# Reading a Binder Interface on a Knr4/Smi1-like Domain

A large tryptophan, paired with a phenylalanine, lies on a helix at the surface of this protein and offers a broad aromatic patch to anything that docks there. The target is a Knr4/Smi1-like domain-containing protein from Pseudomonadota. The binder is a 90-residue miniprotein. Structures and binding effects here are all computed, not measured in a laboratory.

Target sequence: MFIPNGKADLQSIINFEHEFHFQIPDDYRKFLQDSNGGACKNSQIKSQELGDLLIDYLFGLDGVDELNLRFWKNELKSEIPQDSLIIGSDSGGGFLLLCLEEGLEGIYYYDHSYLFESSSDTRNTYFIFSTFHELYLELKK

Starting binder sequence: MIRDFEDLLDRYEDIIEREVARFFRFFGLDPDENVEVEIKEYPNFIRITYKVRYGDDDYYIVFMLFPYGLKVSFKRGRKVYFSNYYFLRR

Predicted complex (target, then binder):
Amino acid sequence: MFIPNGKADLQSIINFEHEFHFQIPDDYRKFLQDSNGGACKNSQIKSQELGDLLIDYLFGLDGVDELNLRFWKNELKSEIPQDSLIIGSDSGGGFLLLCLEEGLEGIYYYDHSYLFESSSDTRNTYFIFSTFHELYLELKK
Amino acid sequence: MIRDFEDLLDRYEDIIEREVARFFRFFGLDPDENVEVEIKEYPNFIRITYKVRYGDDDYYIVFMLFPYGLKVSFKRGRKVYFSNYYFLRR
């Protein structure tokens, strides 16, 4: 069950793109215009490598604090690619990453919390979907 | 920006201690096992992760501390078994 935040106007989206020097895909832009993020209840997505992921929120432009796209882009800017956005969170401290870099476009699961020296698996980024639309359809099931 | 990192930690100390104890009970972990702790400070939140290796598995409890609330999760490997959000009204 998805509970939208509201709607973002086009100028707000354009301002966001200029602020961070990228262009978001049309399907994600439409989502921001229609829903501007929202809460995900009982929303599992299947990952080929990770199994079920429990997504709890998709961020928006006018959200408070940690529900805001700018919050996460700014907080994590030193550890995520410049041409990417943190667009949502899972219940366990991981994130959904929208990569805009040519050749690597898509939705990824990102979690930097597993990089201990004793870790046998230090991979923090996993491809999930080619487009935001695919992610959105899965969340709405 | 976080105004006082130590004040934020003090504010959540009781919840953190309780949840760590519950984490060990939840997975049947021995509190004398090797525990690795990572604390990472961001401009507006703190992430604290405890890692416990037990048998062939890695177990994690992850905290995200905000001025207005705390998110906690229990994991085995990368699978979440429990999560909660403690909201602080201010």

The tryptophan is the target's W72, and its neighbour is F71. Acidic E75 and E79 follow along the same helix region, with H112, S113 and Y114 on another helix and F116 in a nearby loop. Each design below changes two binder residues in the working design, the best one so far.

## V to L at position 62, F to Q at position 66

The binder's F66 sits on a strand and packs against the target's E66, F71 and W72. V62, on the same strand, only grazes G92. What happens when V62 becomes leucine and F66 becomes glutamine?

The design is less likely to bind, by the model, so the working design stays as it is. The prediction settles on no clear placement for the new side chains. A plausible reason is that a polar amide suits the F71 and W72 surface less well than an aromatic ring, though the two substitutions are not separated.

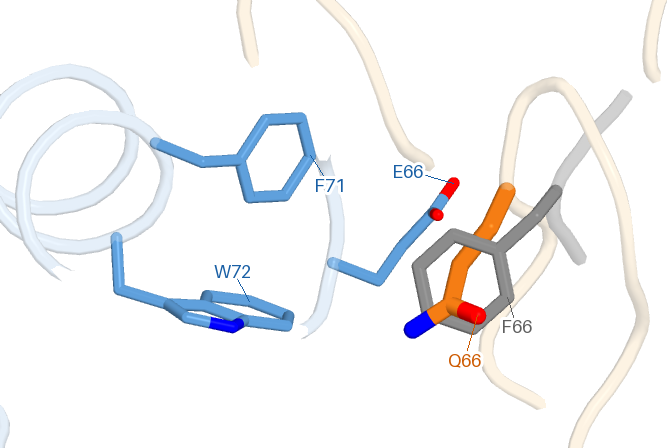
F66Q on the binder, with the old side chain in gray, the new one in orange and the target's E66, F71 and W72 in blue. Each close-up shows one of several predicted models, with close polar atoms joined by dashes; the discussion ignores those that don't recur across predictions.

## F to K at position 66, R to W at position 78

F66 returns, this time facing lysine. R78, in a loop, packs on the target's Y114 and Y126, hydrogen-bonds to Y126 and to the backbone of R123, and forms a salt bridge with D121. Can tryptophan take over there?

This design is predicted to impair binding badly and is set aside. Again no reliable pose emerges. Tryptophan cannot replace arginine's charge opposite D121, and lysine gives up the ring at position 66; either loss could contribute.

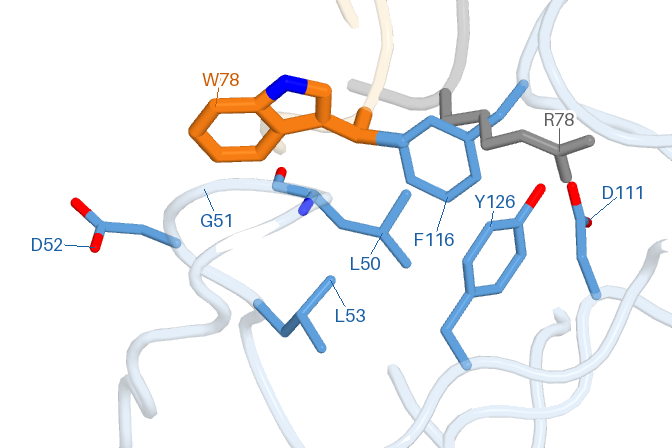
R78W on the binder, near the target's L50, G51, D52, L53, D111, F116 and Y126.

## P to E at position 43, R to H at position 78

P43 is a loop residue packing on the target's E75. Glutamate would put a negative charge near another one. At position 78, histidine would replace the arginine and its salt bridge. Does the pair help or hurt?

It outperforms the working design in silico and becomes the new one. H78 packs on the target's L50, D111, Y114 and Y126, and its side chain hydrogen-bonds to D111, Y126 and the backbone of R123. E43 makes a hydrogen bond to E75 through its own backbone, despite the like charges. Histidine's mix of aromatic and polar character may suit this pocket, but the gain belongs to the pair.

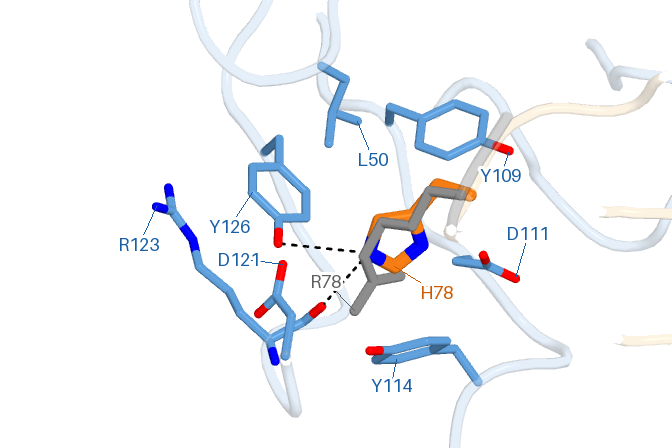
R78H on the binder, near the target's L50, Y109, D111, Y114, D121, R123 and Y126.

## Y to F at position 42, K to I at position 75

Y42, a loop residue, packs on the target's E75, L76, E79 and H112 and hydrogen-bonds to E79 and H112. K75, on a strand, has a salt bridge with D111 and a hydrogen bond to S113. How much do a hydroxyl and a charge matter?

The design is expected to be a much weaker binder, and the working design is kept. No dependable contacts can be read for the replacements. Phenylalanine lacks the hydroxyl and isoleucine lacks the charge, so both changes remove polar partners.

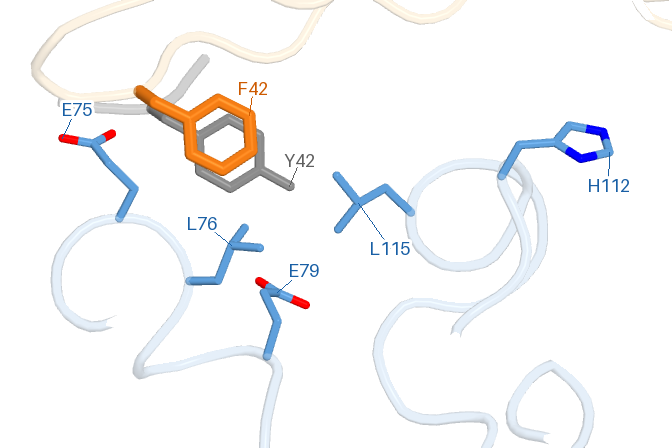
Y42F on the binder, near the target's E75, L76, E79, H112 and L115.

## E to N at position 43, T to M at position 49

E43 sits close to the target's E75, so asparagine would remove a like charge. T49, on a strand, packs on F116, where methionine offers more apolar surface. Is this an easy gain?

The model expects reduced affinity, and the design is not adopted. N43 keeps the backbone hydrogen bond to E75, while M49 packs on both S113 and F116. These contacts do not explain the loss.

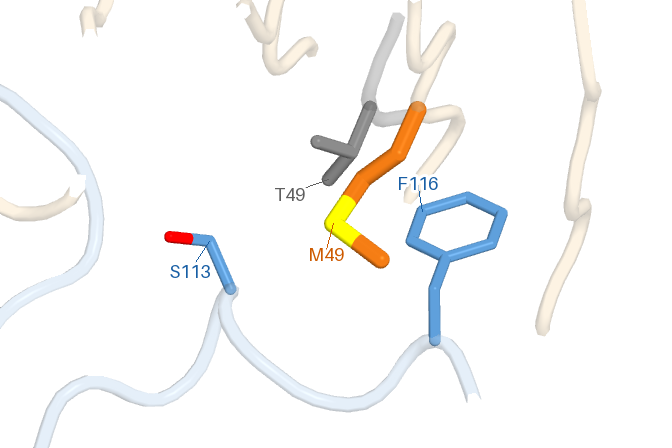
T49M on the binder, near the target's S113 and F116.

## F to W at position 45, Y to Q at position 60

F45, in a loop, packs on the target's F71, W72, E75 and H112. Y60, on a strand, packs on Y114 and F116 and hydrogen-bonds to S119. Would a larger ring at one site and a smaller polar group at the other be an improvement?

The pair is predicted to improve binding and is carried forward. W45 packs on the same four target residues, and Q60 hydrogen-bonds to S113. The broader aromatic surface of tryptophan may suit F71 and W72, although the pair leaves its share of the gain unknown.

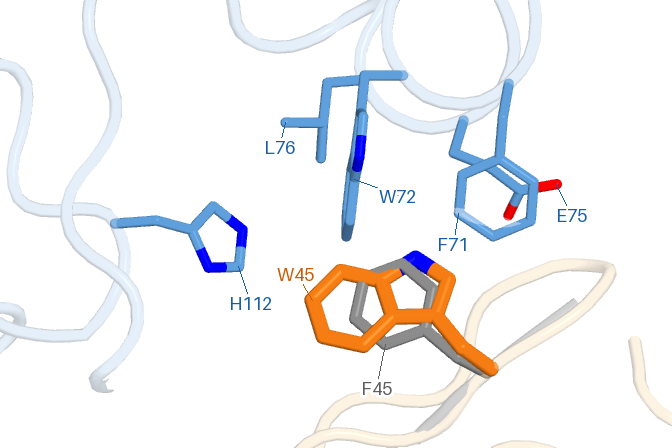
F45W on the binder, near the target's F71, W72, E75, L76 and H112.

## E to R at position 33, I to L at position 61

Neither E33, in a loop, nor I61, on a strand, has a steady contact with the target. Does reversing a charge out here matter?

Predicted binding is essentially unchanged, and the working design remains in place. R33 and L61 make no steady target contacts either, which fits the flat result.

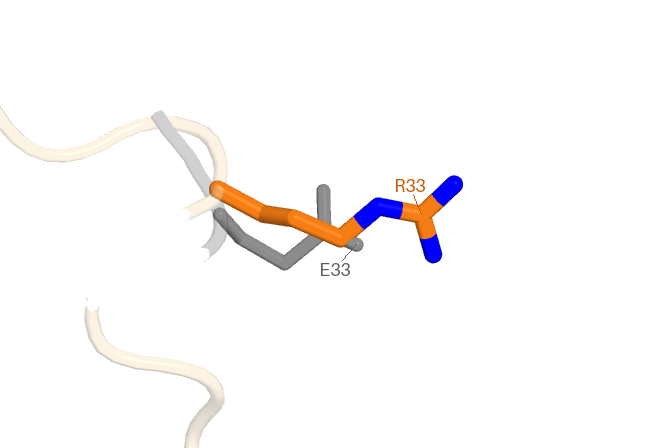
E33R on the binder, with no target residue close enough to be drawn.

## Y to F at position 42, D to E at position 58

Y42 now packs on the target's L76, E79 and H112, with hydrogen bonds to the latter two. D58, on a strand, packs on and hydrogen-bonds to Y114. What if Y42 loses its hydroxyl while D58 grows slightly longer?

The design falls far behind in silico and goes no further. Here the pose is readable: F42 packs only on L76, while E58 hydrogen-bonds to Y114 and S119 and packs on F116. The loss of tyrosine's polar contacts is the likelier cause, since E58 keeps its bond to Y114.

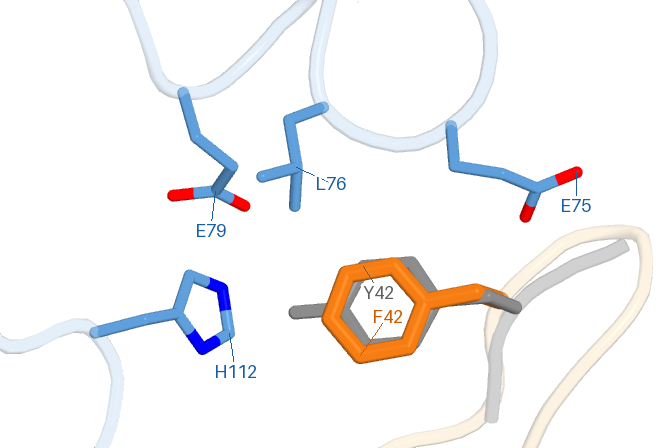
Y42F on the binder, near the target's E75, L76, E79 and H112.

## Y to K at position 68, S to H at position 73

Y68, in a loop, packs on the target's D65 and E66 and hydrogen-bonds to E66, including its backbone. S73, on a strand, lies at the margin near S91 and G92. With two acids facing position 68, is lysine a natural fit?

By the model, this design is much less likely to bind, and it is dropped. K68 does form a salt bridge with D65, and H73 hydrogen-bonds to the backbone of G92. Yet the contacts to E66 disappear, so one charge pair may not compensate for tyrosine's combined packing and bonding.

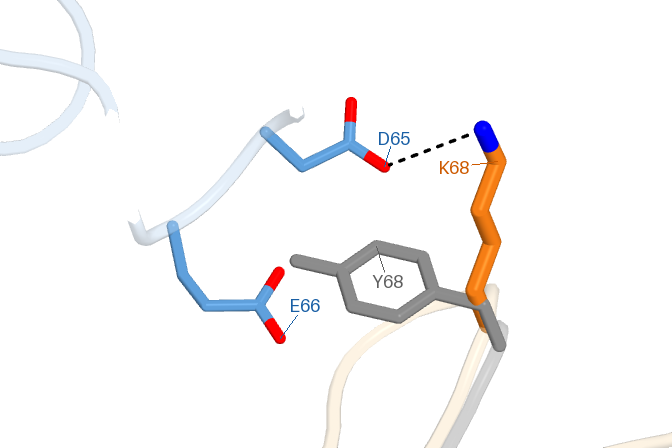
Y68K on the binder, near the target's D65 and E66.

## R to F at position 47, K to S at position 51

R47 packs on the target's H112 and S113 and hydrogen-bonds to H112. K51, on the same strand, packs on F116. Can packing alone hold this region?

Affinity is expected to drop sharply, so the earlier design stays. F47 still packs on H112 and S113, and S51 still touches F116. What vanishes is R47's hydrogen bond, a likely contributor.

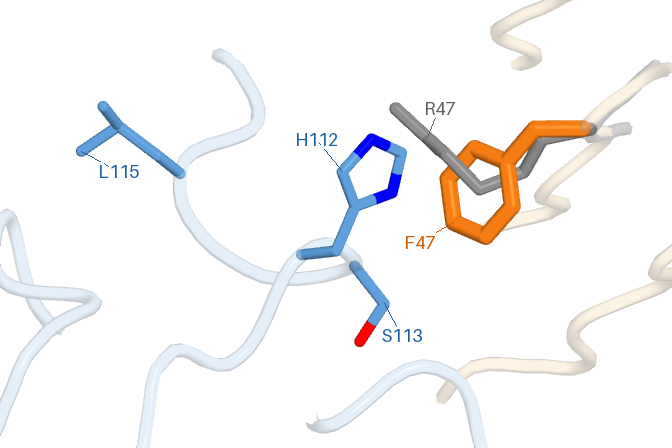
R47F on the binder, near the target's H112, S113 and L115.

## K to M at position 75, Y to F at position 85

K75 bonds to the target's S113 and the backbone of G92, and pairs with D111. Y85, on a strand, hydrogen-bonds to E66. Can methionine and phenylalanine stand in?

The answer in silico is a large underperformance, and neither substitution is kept. The model offers no trustworthy placement for them. Methionine has no charge to offer D111, and phenylalanine has no hydroxyl for E66.

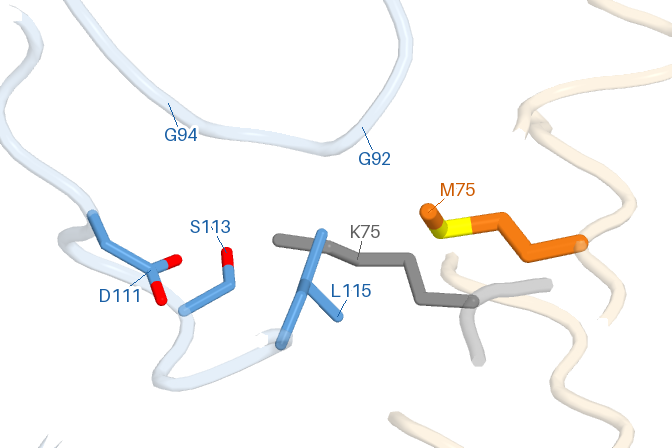
K75M on the binder, near the target's G92, G94, D111, S113 and L115.

## R to Y at position 47, Y to R at position 85

Now R47, which bonds to the target's H112, becomes tyrosine, and Y85, which bonds to E66, becomes arginine. Might a positive charge near E66 pay off?

This one is predicted to impair binding severely, and the working design is unchanged. The new contacts cannot be resolved. Arginine's charge should complement E66, so simple charge matching does not account for the result.

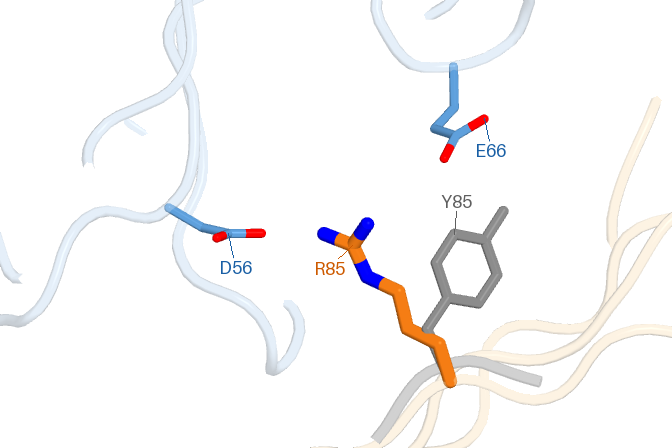
Y85R on the binder, laid onto the earlier design's pose, near the target's D56 and E66.

## Y to T at position 42, S to T at position 73

Threonine at position 42 retains a hydroxyl but not the ring that packs on the target's L76, E79 and H112. At position 73, serine's loose contact with S91 and G92 gains only a methyl group. Is the hydroxyl enough?

The design is expected to be a far weaker binder and is not carried on. No clear pose supports either newcomer. Threonine is probably too small to replace tyrosine's packing.

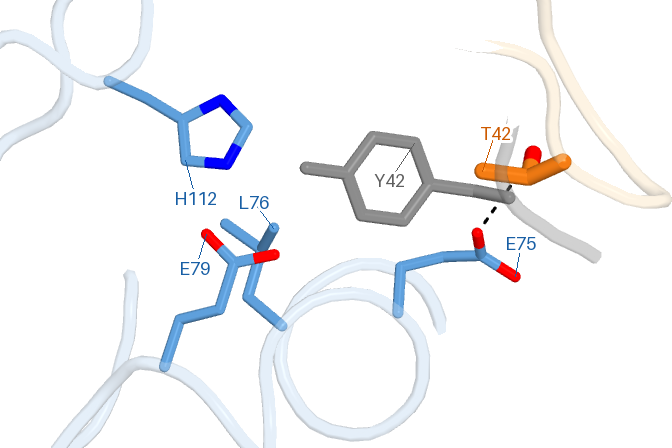
Y42T on the binder, near the target's E75, L76, E79 and H112.

## Y to M at position 42, K to E at position 79

Methionine restores bulk at position 42 without the hydroxyl that serves the target's E79 and H112. The binder's K79, on a strand, comes only marginally near D52. What does this combination do?

Computed binding worsens greatly, and the design is rejected. Its interface is left undefined. Methionine cannot replace tyrosine's hydrogen bonds, and glutamate near D52 may add repulsion.

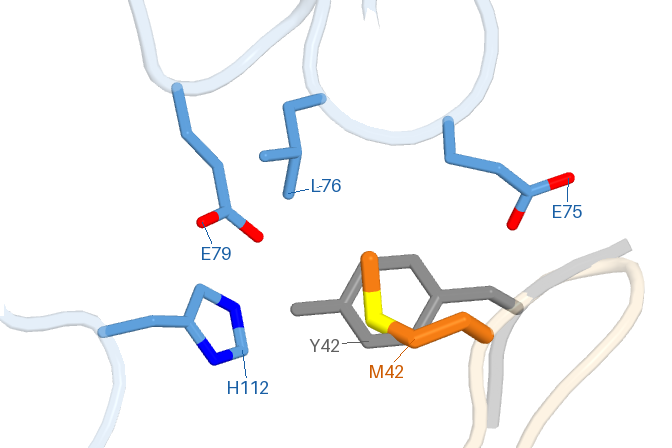
Y42M on the binder, near the target's E75, L76, E79 and H112.

## R to L at position 53, V to M at position 80

R53 is peripheral, close to the target's S119. V80 lightly meets D90, S91 and G92. Both are on strands. Are these edge positions forgiving?

The model says no: the design is much less likely to bind, and the working design survives. With such slight original contacts and no clear new ones, the size of the drop goes unexplained.

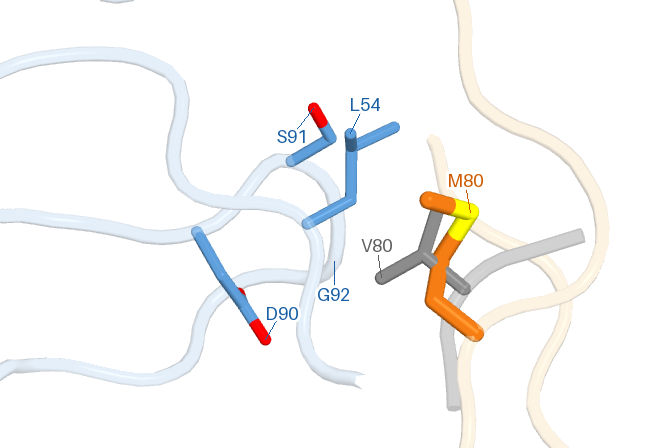
V80M on the binder, near the target's L54, D90, S91 and G92.

## N to K at position 44, T to I at position 49

N44 packs on the target's F71 and E75 and hydrogen-bonds to E75 through both backbone and side chain. T49 has no steady contact in the working design. Is it worth trading asparagine's side-chain bond for a positive charge?

The pair is expected to enhance affinity and becomes the working design. K44 keeps the packing and the backbone bond, while I49 packs on S113 and F116. Lysine's charge near E75 and isoleucine's apolar surface on F116 are both plausible contributors.

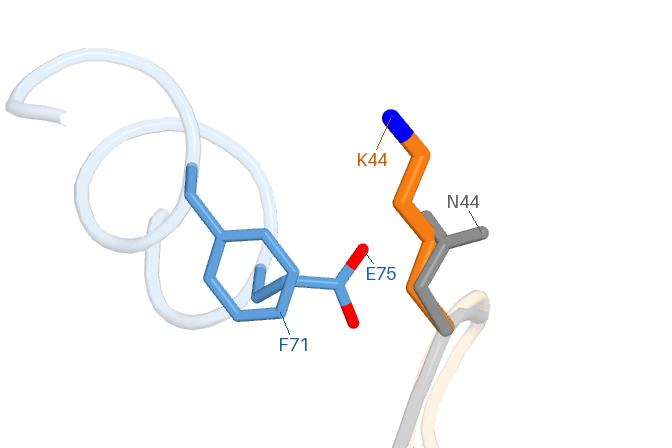
N44K on the binder, near the target's F71 and E75.

## The best design

This is the overall best, predicted to be a far stronger binder than the start. It carries P43E, N44K, F45W, T49I, Y60Q and R78H.

Final binder sequence: MIRDFEDLLDRYEDIIEREVARFFRFFGLDPDENVEVEIKEYEKWIRIIYKVRYGDDDYQIVFMLFPYGLKVSFKRGHKVYFSNYYFLRR

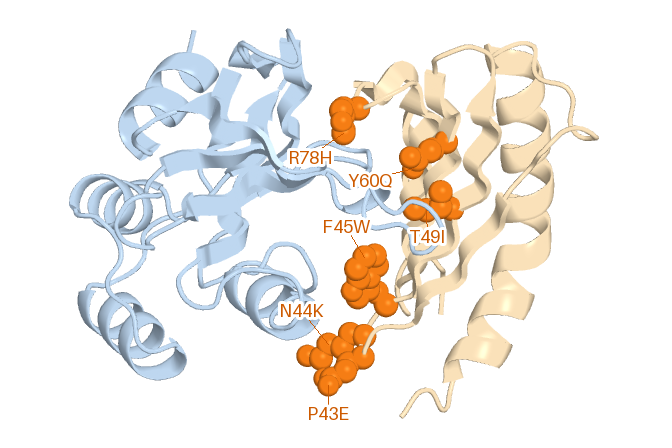
The whole final complex, with the target in pale blue, the binder in pale orange and the side chains that differ from the start as orange spheres.

## What this target wants from a binder

The predictions favor aromatic side chains over the target's F71 and W72: phenylalanine at binder position 66, where glutamine and lysine both appear in losing pairs, and tryptophan at 45, which arrives in a winning one. Beside them, position 42 wants a ring and a hydroxyl together. Phenylalanine, threonine and methionine each accompany a large predicted loss, though always with a second substitution.

Polar anchors matter too. Lysine at 75 faces D111, arginine at 47 bonds to H112, and tyrosines at 68 and 85 reach E66; every replacement tried at these positions sits in a much weaker pair. Histidine at 78 fits among D111, Y114 and Y126, lysine at 44 sits by E75, and glutamine at 60 meets S113.

At 49, isoleucine is favored over threonine only as part of a pair, and methionine reaches the same residues in a losing one, so apolar contact with F116 is no guarantee. Glutamate at 43 is tolerated beside E75, perhaps through its backbone bond.

What to avoid, then, is stripping hydroxyls or charges from these anchors, or assuming that a matching charge can replace a tyrosine. Leave R53 and V80 alone as a pair, even though the contacts do not say why. Positions 33 and 61, away from the target, look freer to vary.